The target is uroporphyrin-III C-methyltransferase.

Target sequence: MKIIIKRIYDPVEDDGVRVLVDRVWPRGMSTERVRADAWLKDVAPSTALRRWFGHAPALWEEFKRRYFSELDSRPDAVARLLQLGNHGTLTLLFSARDRDCNQAVALKEYLETQLR

Starting minibinder sequence: QAPNVTGLFRGERRAVHAAHQEKLIRMLGRQLRKAKAAGSDEERQKFKDIFLRLLRAATENEKGIQ

A model of the two together, with the target as the first chain:
Amino acid sequence: MKIIIKRIYDPVEDDGVRVLVDRVWPRGMSTERVRADAWLKDVAPSTALRRWFGHAPALWEEFKRRYFSELDSRPDAVARLLQLGNHGTLTLLFSARDRDCNQAVALKEYLETQLR
Amino acid sequence: QAPNVTGLFRGERRAVHAAHQEKLIRMLGRQLRKAKAAGSDEERQKFKDIFLRLLRAATENEKGIQ
Repeated sequence: MKIIIKRIYDPVEDDGVRVLVDRVWPRGMSTERVRADAWLKDVAPSTALRRWFGHAPALWEEFKRRYFSELDSRPDAVARLLQLGNHGTLTLLFSARDRDCNQAVALKEYLETQLR
Repeated sequence: QAPNVTGLFRGERRAVHAAHQEKLIRMLGRQLRKAKAAGSDEERQKFKDIFLRLLRAATENEKGIQ
């Protein structure tokens, strides 16, 4: 399984299964424009964790630690995501402006650790 | 199109298929939990192998969803 990370505004390419991993639907975006095959809110960070993080780079390592703990408590949601991507490419979609410090980057790292 | 997880609780017409998918997801999730809790590399690999076999089976059932 190949895992790609894309912002919802990036061009659609050979992306395989496209999964939105935001907890809240992106403002002003239609389903047709996002073109997600699934919206899997249960793998997104909790609202409290997202608010605390605020995409502050200084908090990035602690954000990942807390987010991984949340994912550990939701094995069925993680399993569903892995099942969606099993045929080939899984593309994790996110709406945040920060391409380096967002939940999709952290989620890819988590999935790669679990599949080792 | 692949199943929409957000819409999984809709439509009685898909209830039987949804029940099979939920059972398979729970079986997959159980293996991830066991692998995380494993006390040795051998035990962890055992649960990962079971997970991969179950994942393949769940994917084969997925092919029937349109």

All structures and binding outcomes described here are computed rather than measured.

What happens when E62Y puts a tyrosine on the binder's second helix?

Prediction: E62Y is predicted to be very harmful. In the starting design, which is the first baseline, Glu62 forms a hydrogen bond with the target's Gln83. With tyrosine, the binder cannot be placed reliably on the target. A bulky ring may be a poor replacement for a flexible, charged hydrogen bond acceptor.

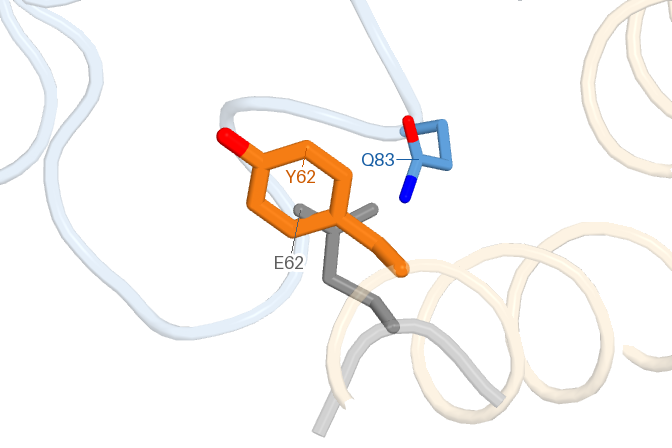
E62Y is overlaid on the baseline pose near target Gln83, with the old side chain in gray, the new one in orange and target residues in blue. Each close-up shows one of several predicted models, with close polar atoms joined by dashes; the text goes by what most predictions agree on, which may be fewer bonds.

How does phenylalanine fare at the same position, as E62F?

Prediction: This substitution is predicted to be harmful. Phenylalanine has no polar group to take over the hydrogen bond to target Gln83, which may account for the result, although the modelled complex is too uncertain to show new contacts.

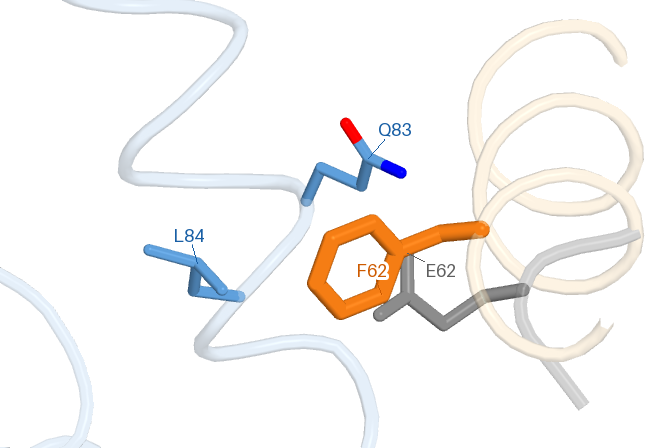
E62F is shown beside target Gln83 and Leu84.

What does L28D do on the binder's first helix?

Prediction: L28D is expected to be very harmful. The binder's Leu28 only grazes target Ala79, and the aspartate design has no dependable binding arrangement. A likely reason is the cost of taking a charge partly out of water beside a nonpolar methyl group.

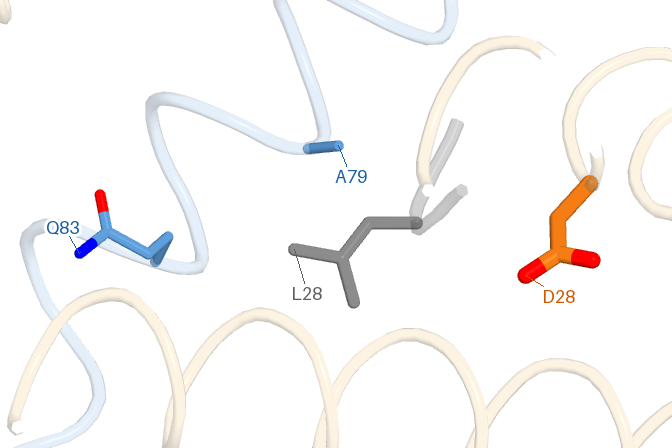
L28D is overlaid on the baseline pose near target Ala79 and Gln83.

What if R26L swaps a charge on the first helix for a hydrophobic side chain?

Prediction: The swap is predicted to be very harmful. Binder Arg26 makes only slight contact with target Asp76, yet the leucine design has no clear placement. Opposite charges attract without close packing, so the arginine may contribute more than its contact suggests.

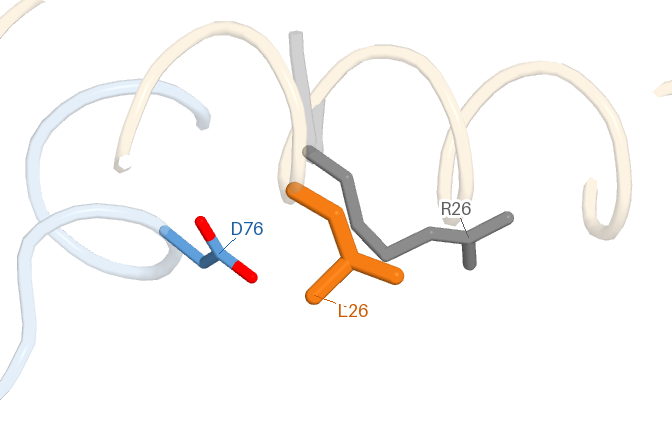
R26L is superimposed on the baseline pose beside target Asp76.

How does a smaller hydrophobic residue on the first helix, L28V, compare?

Prediction: L28V is predicted to be helpful, and it becomes the baseline. Val28 rests against target Ala79, which leucine only brushed, and the binder shifts. Its Ile25 trades contact with target Asp76 for Ala79, its Leu55 trades target Asn86 for Leu82, and its Phe51 loses contact with Leu82. The gain may come from this resettling as much as from the valine's own contact.

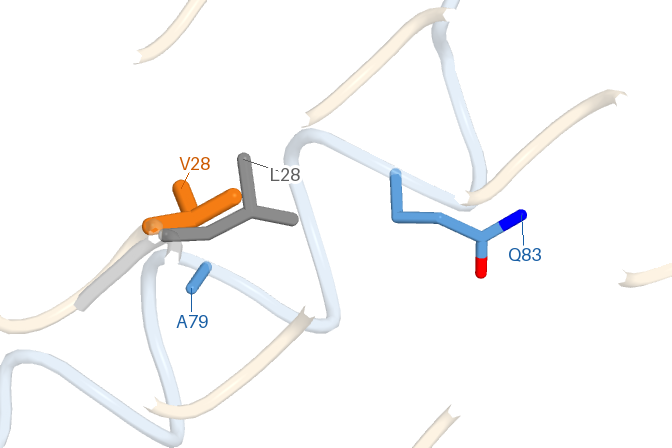
L28V is shown with target Ala79 and Gln83.

With Val28 in place, what does E62F do?

Prediction: E62F is again predicted to be harmful. Binder Glu62 still bonds to target Gln83 in this baseline, and replacing it leaves the binding mode uncertain. The shift apparently does not make this polar site suitable for an aromatic ring.

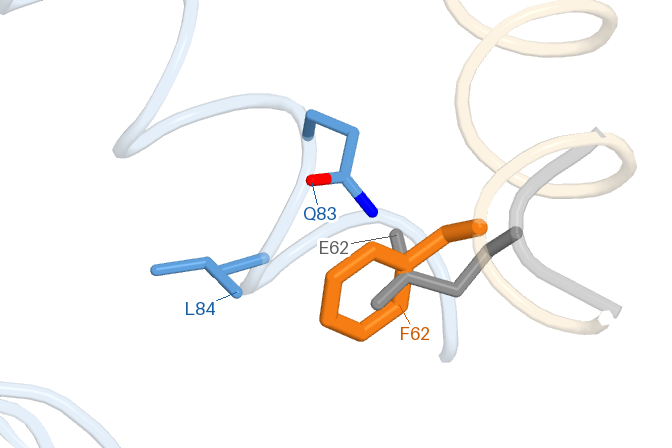
E62F appears in the Val28 background, near target Gln83 and Leu84.

What comes of reversing a charge on the second helix with R56E?

Prediction: A strongly harmful effect is predicted. Binder Arg56 lies against His87, on a target loop, and the glutamate design cannot be docked with confidence. Arginine's long chain and flat end group may offer the histidine ring a surface that glutamate cannot match.

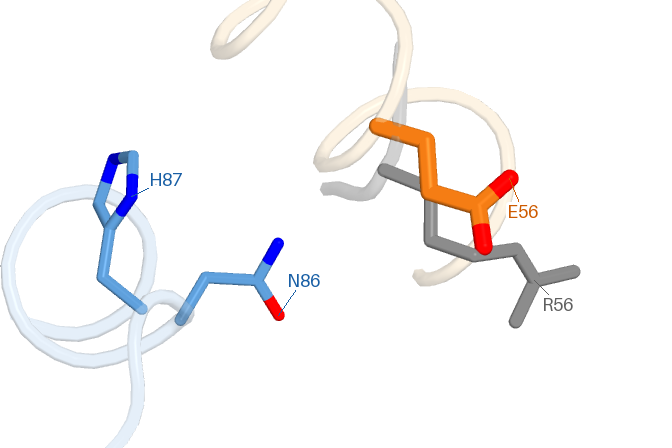
R56E is shown next to target Asn86 and His87.

What about exchanging one positive residue for another, with R26K?

Prediction: R26K is predicted to be harmless, leaving the design about level with the baseline. Binder Lys26 forms a salt bridge with target Asp76, where arginine made only a glancing contact. That brings no evident gain, perhaps because arginine already supplies the attraction. The baseline keeps Arg26.

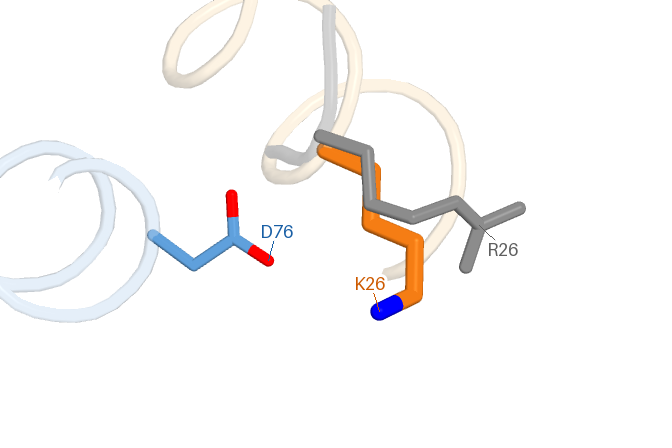
R26K is shown beside target Asp76.

How does the second helix respond to a larger hydrophobic residue, L55F?

Prediction: L55F is predicted to be very harmful. Binder Leu55 fits against Leu82 and Gln83 on a target helix, while the phenylalanine design yields no trustworthy complex. Both residues are hydrophobic, so the problem is probably shape: a broad, rigid ring needs room that this site may lack.

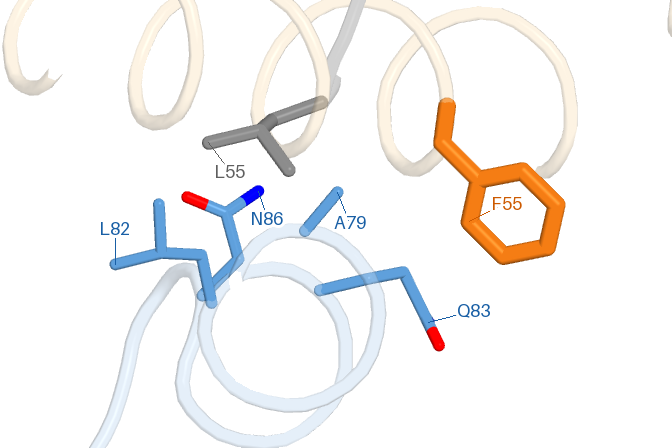
L55F is overlaid on the baseline pose among target Ala79, Leu82, Gln83 and Asn86.

What is the effect of R33P, within the first helix?

Prediction: The substitution is expected to be very harmful. Binder Arg33 only skims target Pro75, but with proline the binder's position becomes uncertain. Proline lacks the backbone hydrogen that a helix uses for bonding, so a distorted helix is a plausible cause.

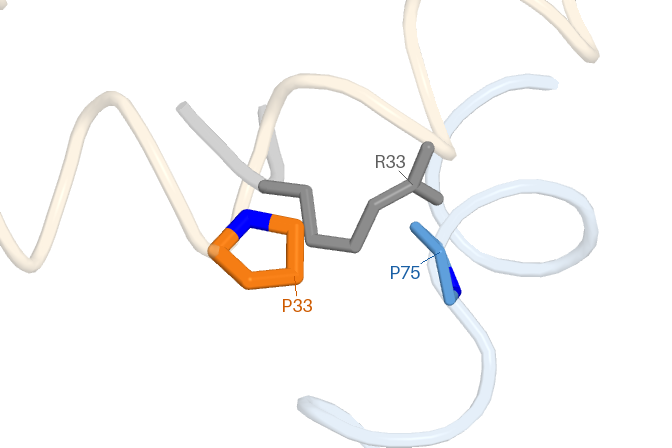
R33P is laid over the baseline pose near target Pro75.

Where does a neutral polar residue, R26Q, leave the design?

Prediction: R26Q is predicted to be very harmful. The light contact between binder Arg26 and target Asp76 gives way to an unresolved binding mode. Glutamine can form hydrogen bonds, yet it fares poorly, as leucine does, while lysine is tolerated. Together, these designs point to positive charge as the important feature.

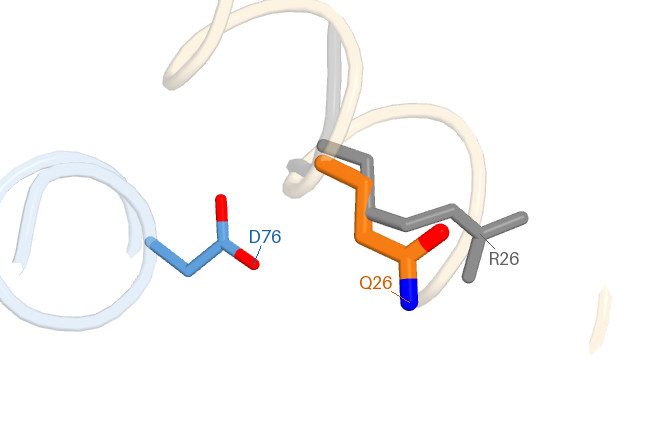
R26Q is shown with target Asp76.

What happens when G29W adds a side chain to the first helix?

Prediction: This design comes with a very harmful predicted effect. Binder Gly29 sits just within reach of target Pro75, Asp76 and Ala79, and no reliable fit emerges with tryptophan. Glycine probably lets the two helices approach closely, leaving little space for a double ring.

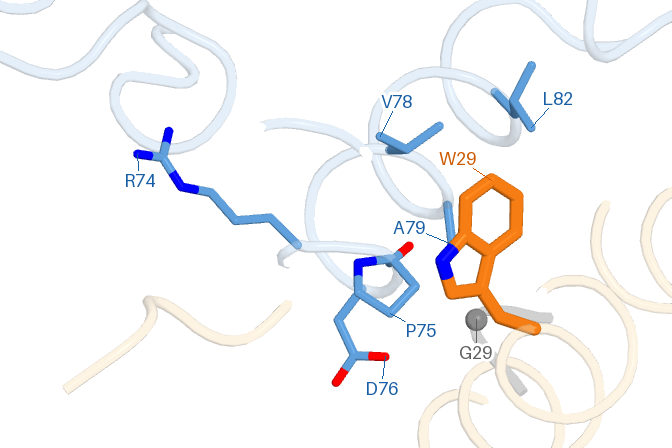
G29W is overlaid on the baseline pose, with target residues including Pro75, Asp76, Ala79 and Leu82.

What does a longer side chain do further along that helix, as A35M?

Prediction: A35M is predicted to be very helpful, and it joins Val28 in the baseline. Binder Ala35 has no consistent target contact, whereas Met35 just reaches target Leu115. Elsewhere, binder Phe51 regains target Leu82 and binder Leu55 regains target Asn86. Binder Lys48 stops packing against target Arg116, and binder Glu62 loses its hydrogen bond to Gln83. Methionine may extend the hydrophobic interface, though its light contact alone hardly explains so large a gain.

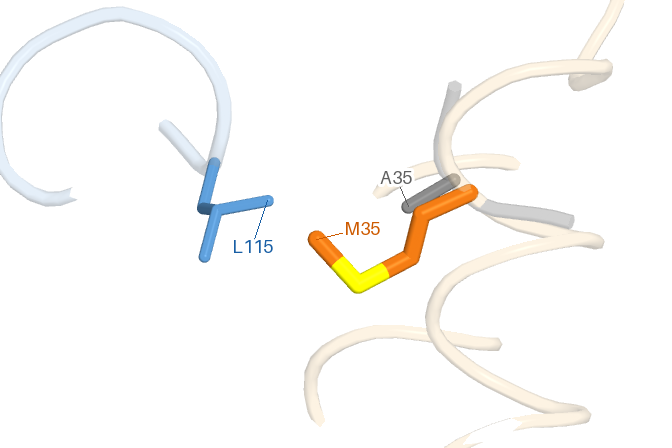
A35M is shown near target Leu115.

How does L32Y, one turn back on the first helix, fare?

Prediction: L32Y is predicted to be strongly harmful. Binder Leu32 nestles among target Val78, Ala79, Leu82 and Leu115, and the tyrosine design has no well-defined placement. This nonpolar patch seems suited to leucine, while tyrosine would add both bulk and a hydroxyl in need of a partner.

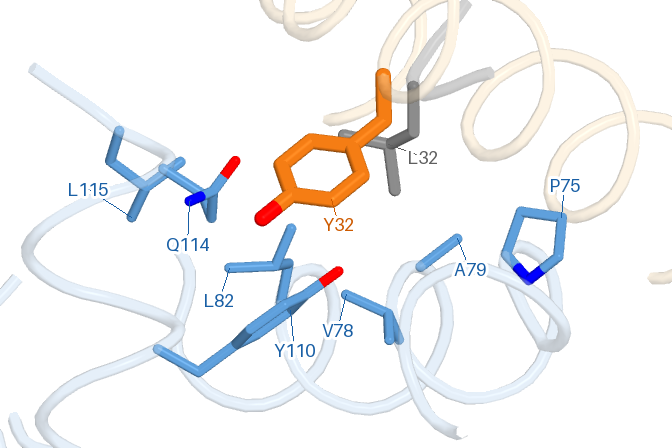
L32Y is shown among target residues including Val78, Ala79, Leu82 and Leu115.

What if the first helix takes its tyrosine at the glycine instead, as G29Y?

Prediction: G29Y is expected to be very harmful. Binder Gly29 still lies close to target Pro75, Asp76 and Ala79, and tyrosine leaves the complex unresolved, as tryptophan did. Both results suggest a tight space, though neither says how a small side chain would fare.

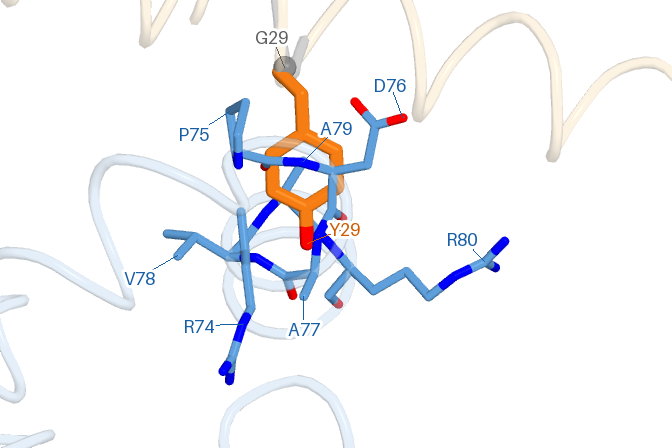
G29Y is superimposed on the baseline pose beside the target stretch from Arg74 to Arg80.

What follows from L54I, which exchanges a leucine on the second helix for its isomer?

Prediction: The exchange is predicted to be very harmful. Neither residue makes lasting contact with the target. Binder Met35 settles against target Leu115 and binder Lys36 gains a hydrogen bond to the backbone of target Gln114, while binder Phe51 loses target Leu82. These mixed changes do not clearly explain the drop. Isoleucine branches next to the backbone, so it might disturb the binder's own helix packing.

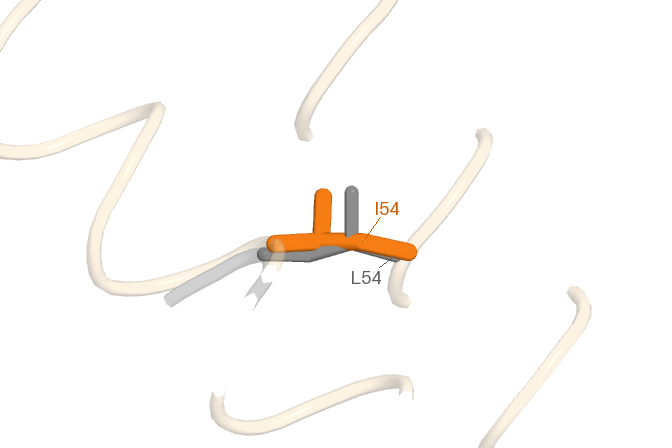
L54I is shown on the binder, with no target residue near enough to draw.

How does V28M compare with the valine now in the baseline?

Prediction: V28M is predicted to be very helpful, and it is carried forward alongside Met35. Like valine, binder Met28 rests against target Ala79. Binder Glu62 recovers its hydrogen bond to target Gln83, while binder Leu55 loses contact with target Leu82. The unbranched, flexible methionine may adapt to this surface better than valine or leucine, though the contacts leave the size of the gain unexplained.

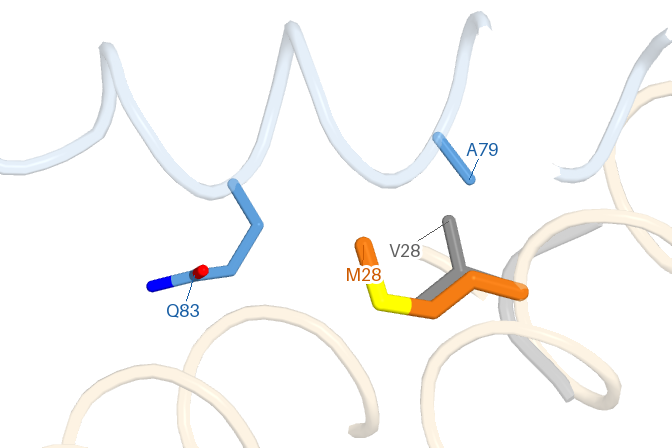
V28M is shown beside target Ala79 and Gln83.

With both methionines in place, what does R56E do?

Prediction: Here R56E is predicted to be harmless, with no appreciable change, and the baseline keeps Arg56. Neither arginine nor glutamate holds a target contact in this background. The same substitution was very harmful when binder Arg56 lay against target His87, which suggests that its cost depends on how the binder sits.

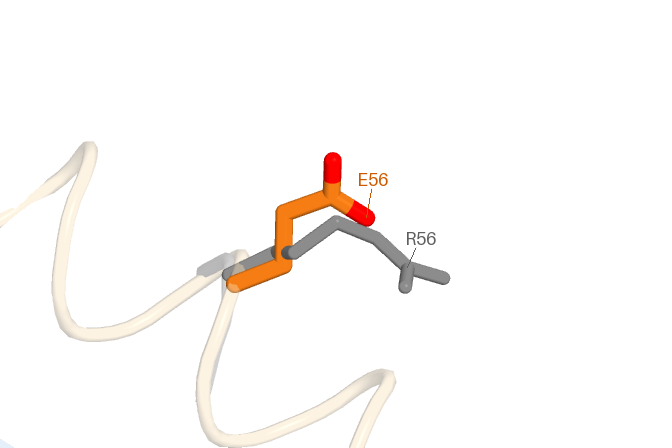
R56E appears in the Met28 and Met35 background, with no target residue close enough to include.

The best design overall is L28M/A35M relative to the starting sequence, and it is predicted to be a large improvement.

Final sequence: QAPNVTGLFRGERRAVHAAHQEKLIRMMGRQLRKMKAAGSDEERQKFKDIFLRLLRAATENEKGIQ

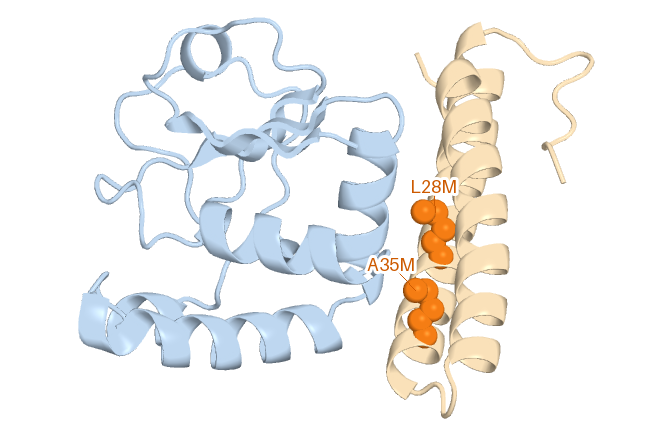
The whole final complex is shown with the target in pale blue, the binder in pale orange and the L28M/A35M side chains as orange spheres.

For this target, the predictions favor a hydrophobic center with closely fitted side chains. In the confidently modelled final complex, binder Leu32 covers target Val78, Ala79 and Leu82, and binder Ile25 lies along target Asp76, Ala79, Arg80 and Gln83. From the binder's second helix, Phe51 meets target Leu82 and Leu55 meets target Gln83 and Asn86. Methionine is the preferred residue among those tried at binder positions 28 and 35.

Around that center, they favor complementary charges and hydrogen bonds. Binder Glu22 and Lys36 form salt bridges with target Arg80 and Asp72, respectively, and binder position 26 does best with arginine or lysine near target Asp76. Binder Gln21 and Glu62 bond to target Gln83, and binder Thr59 to target Asn86. The binder's Arg44 and Lys48 hold the target backbone from Gln114 to Arg116, while its Arg33 leans on target Pro75.

On the binder, the predictions argue against aromatic rings at positions 29, 32, 55 and 62, aspartate at 28, a neutral residue at 26, proline at 33 and isoleucine at 54. They also favor keeping Arg56 whenever it lies against the target's His87.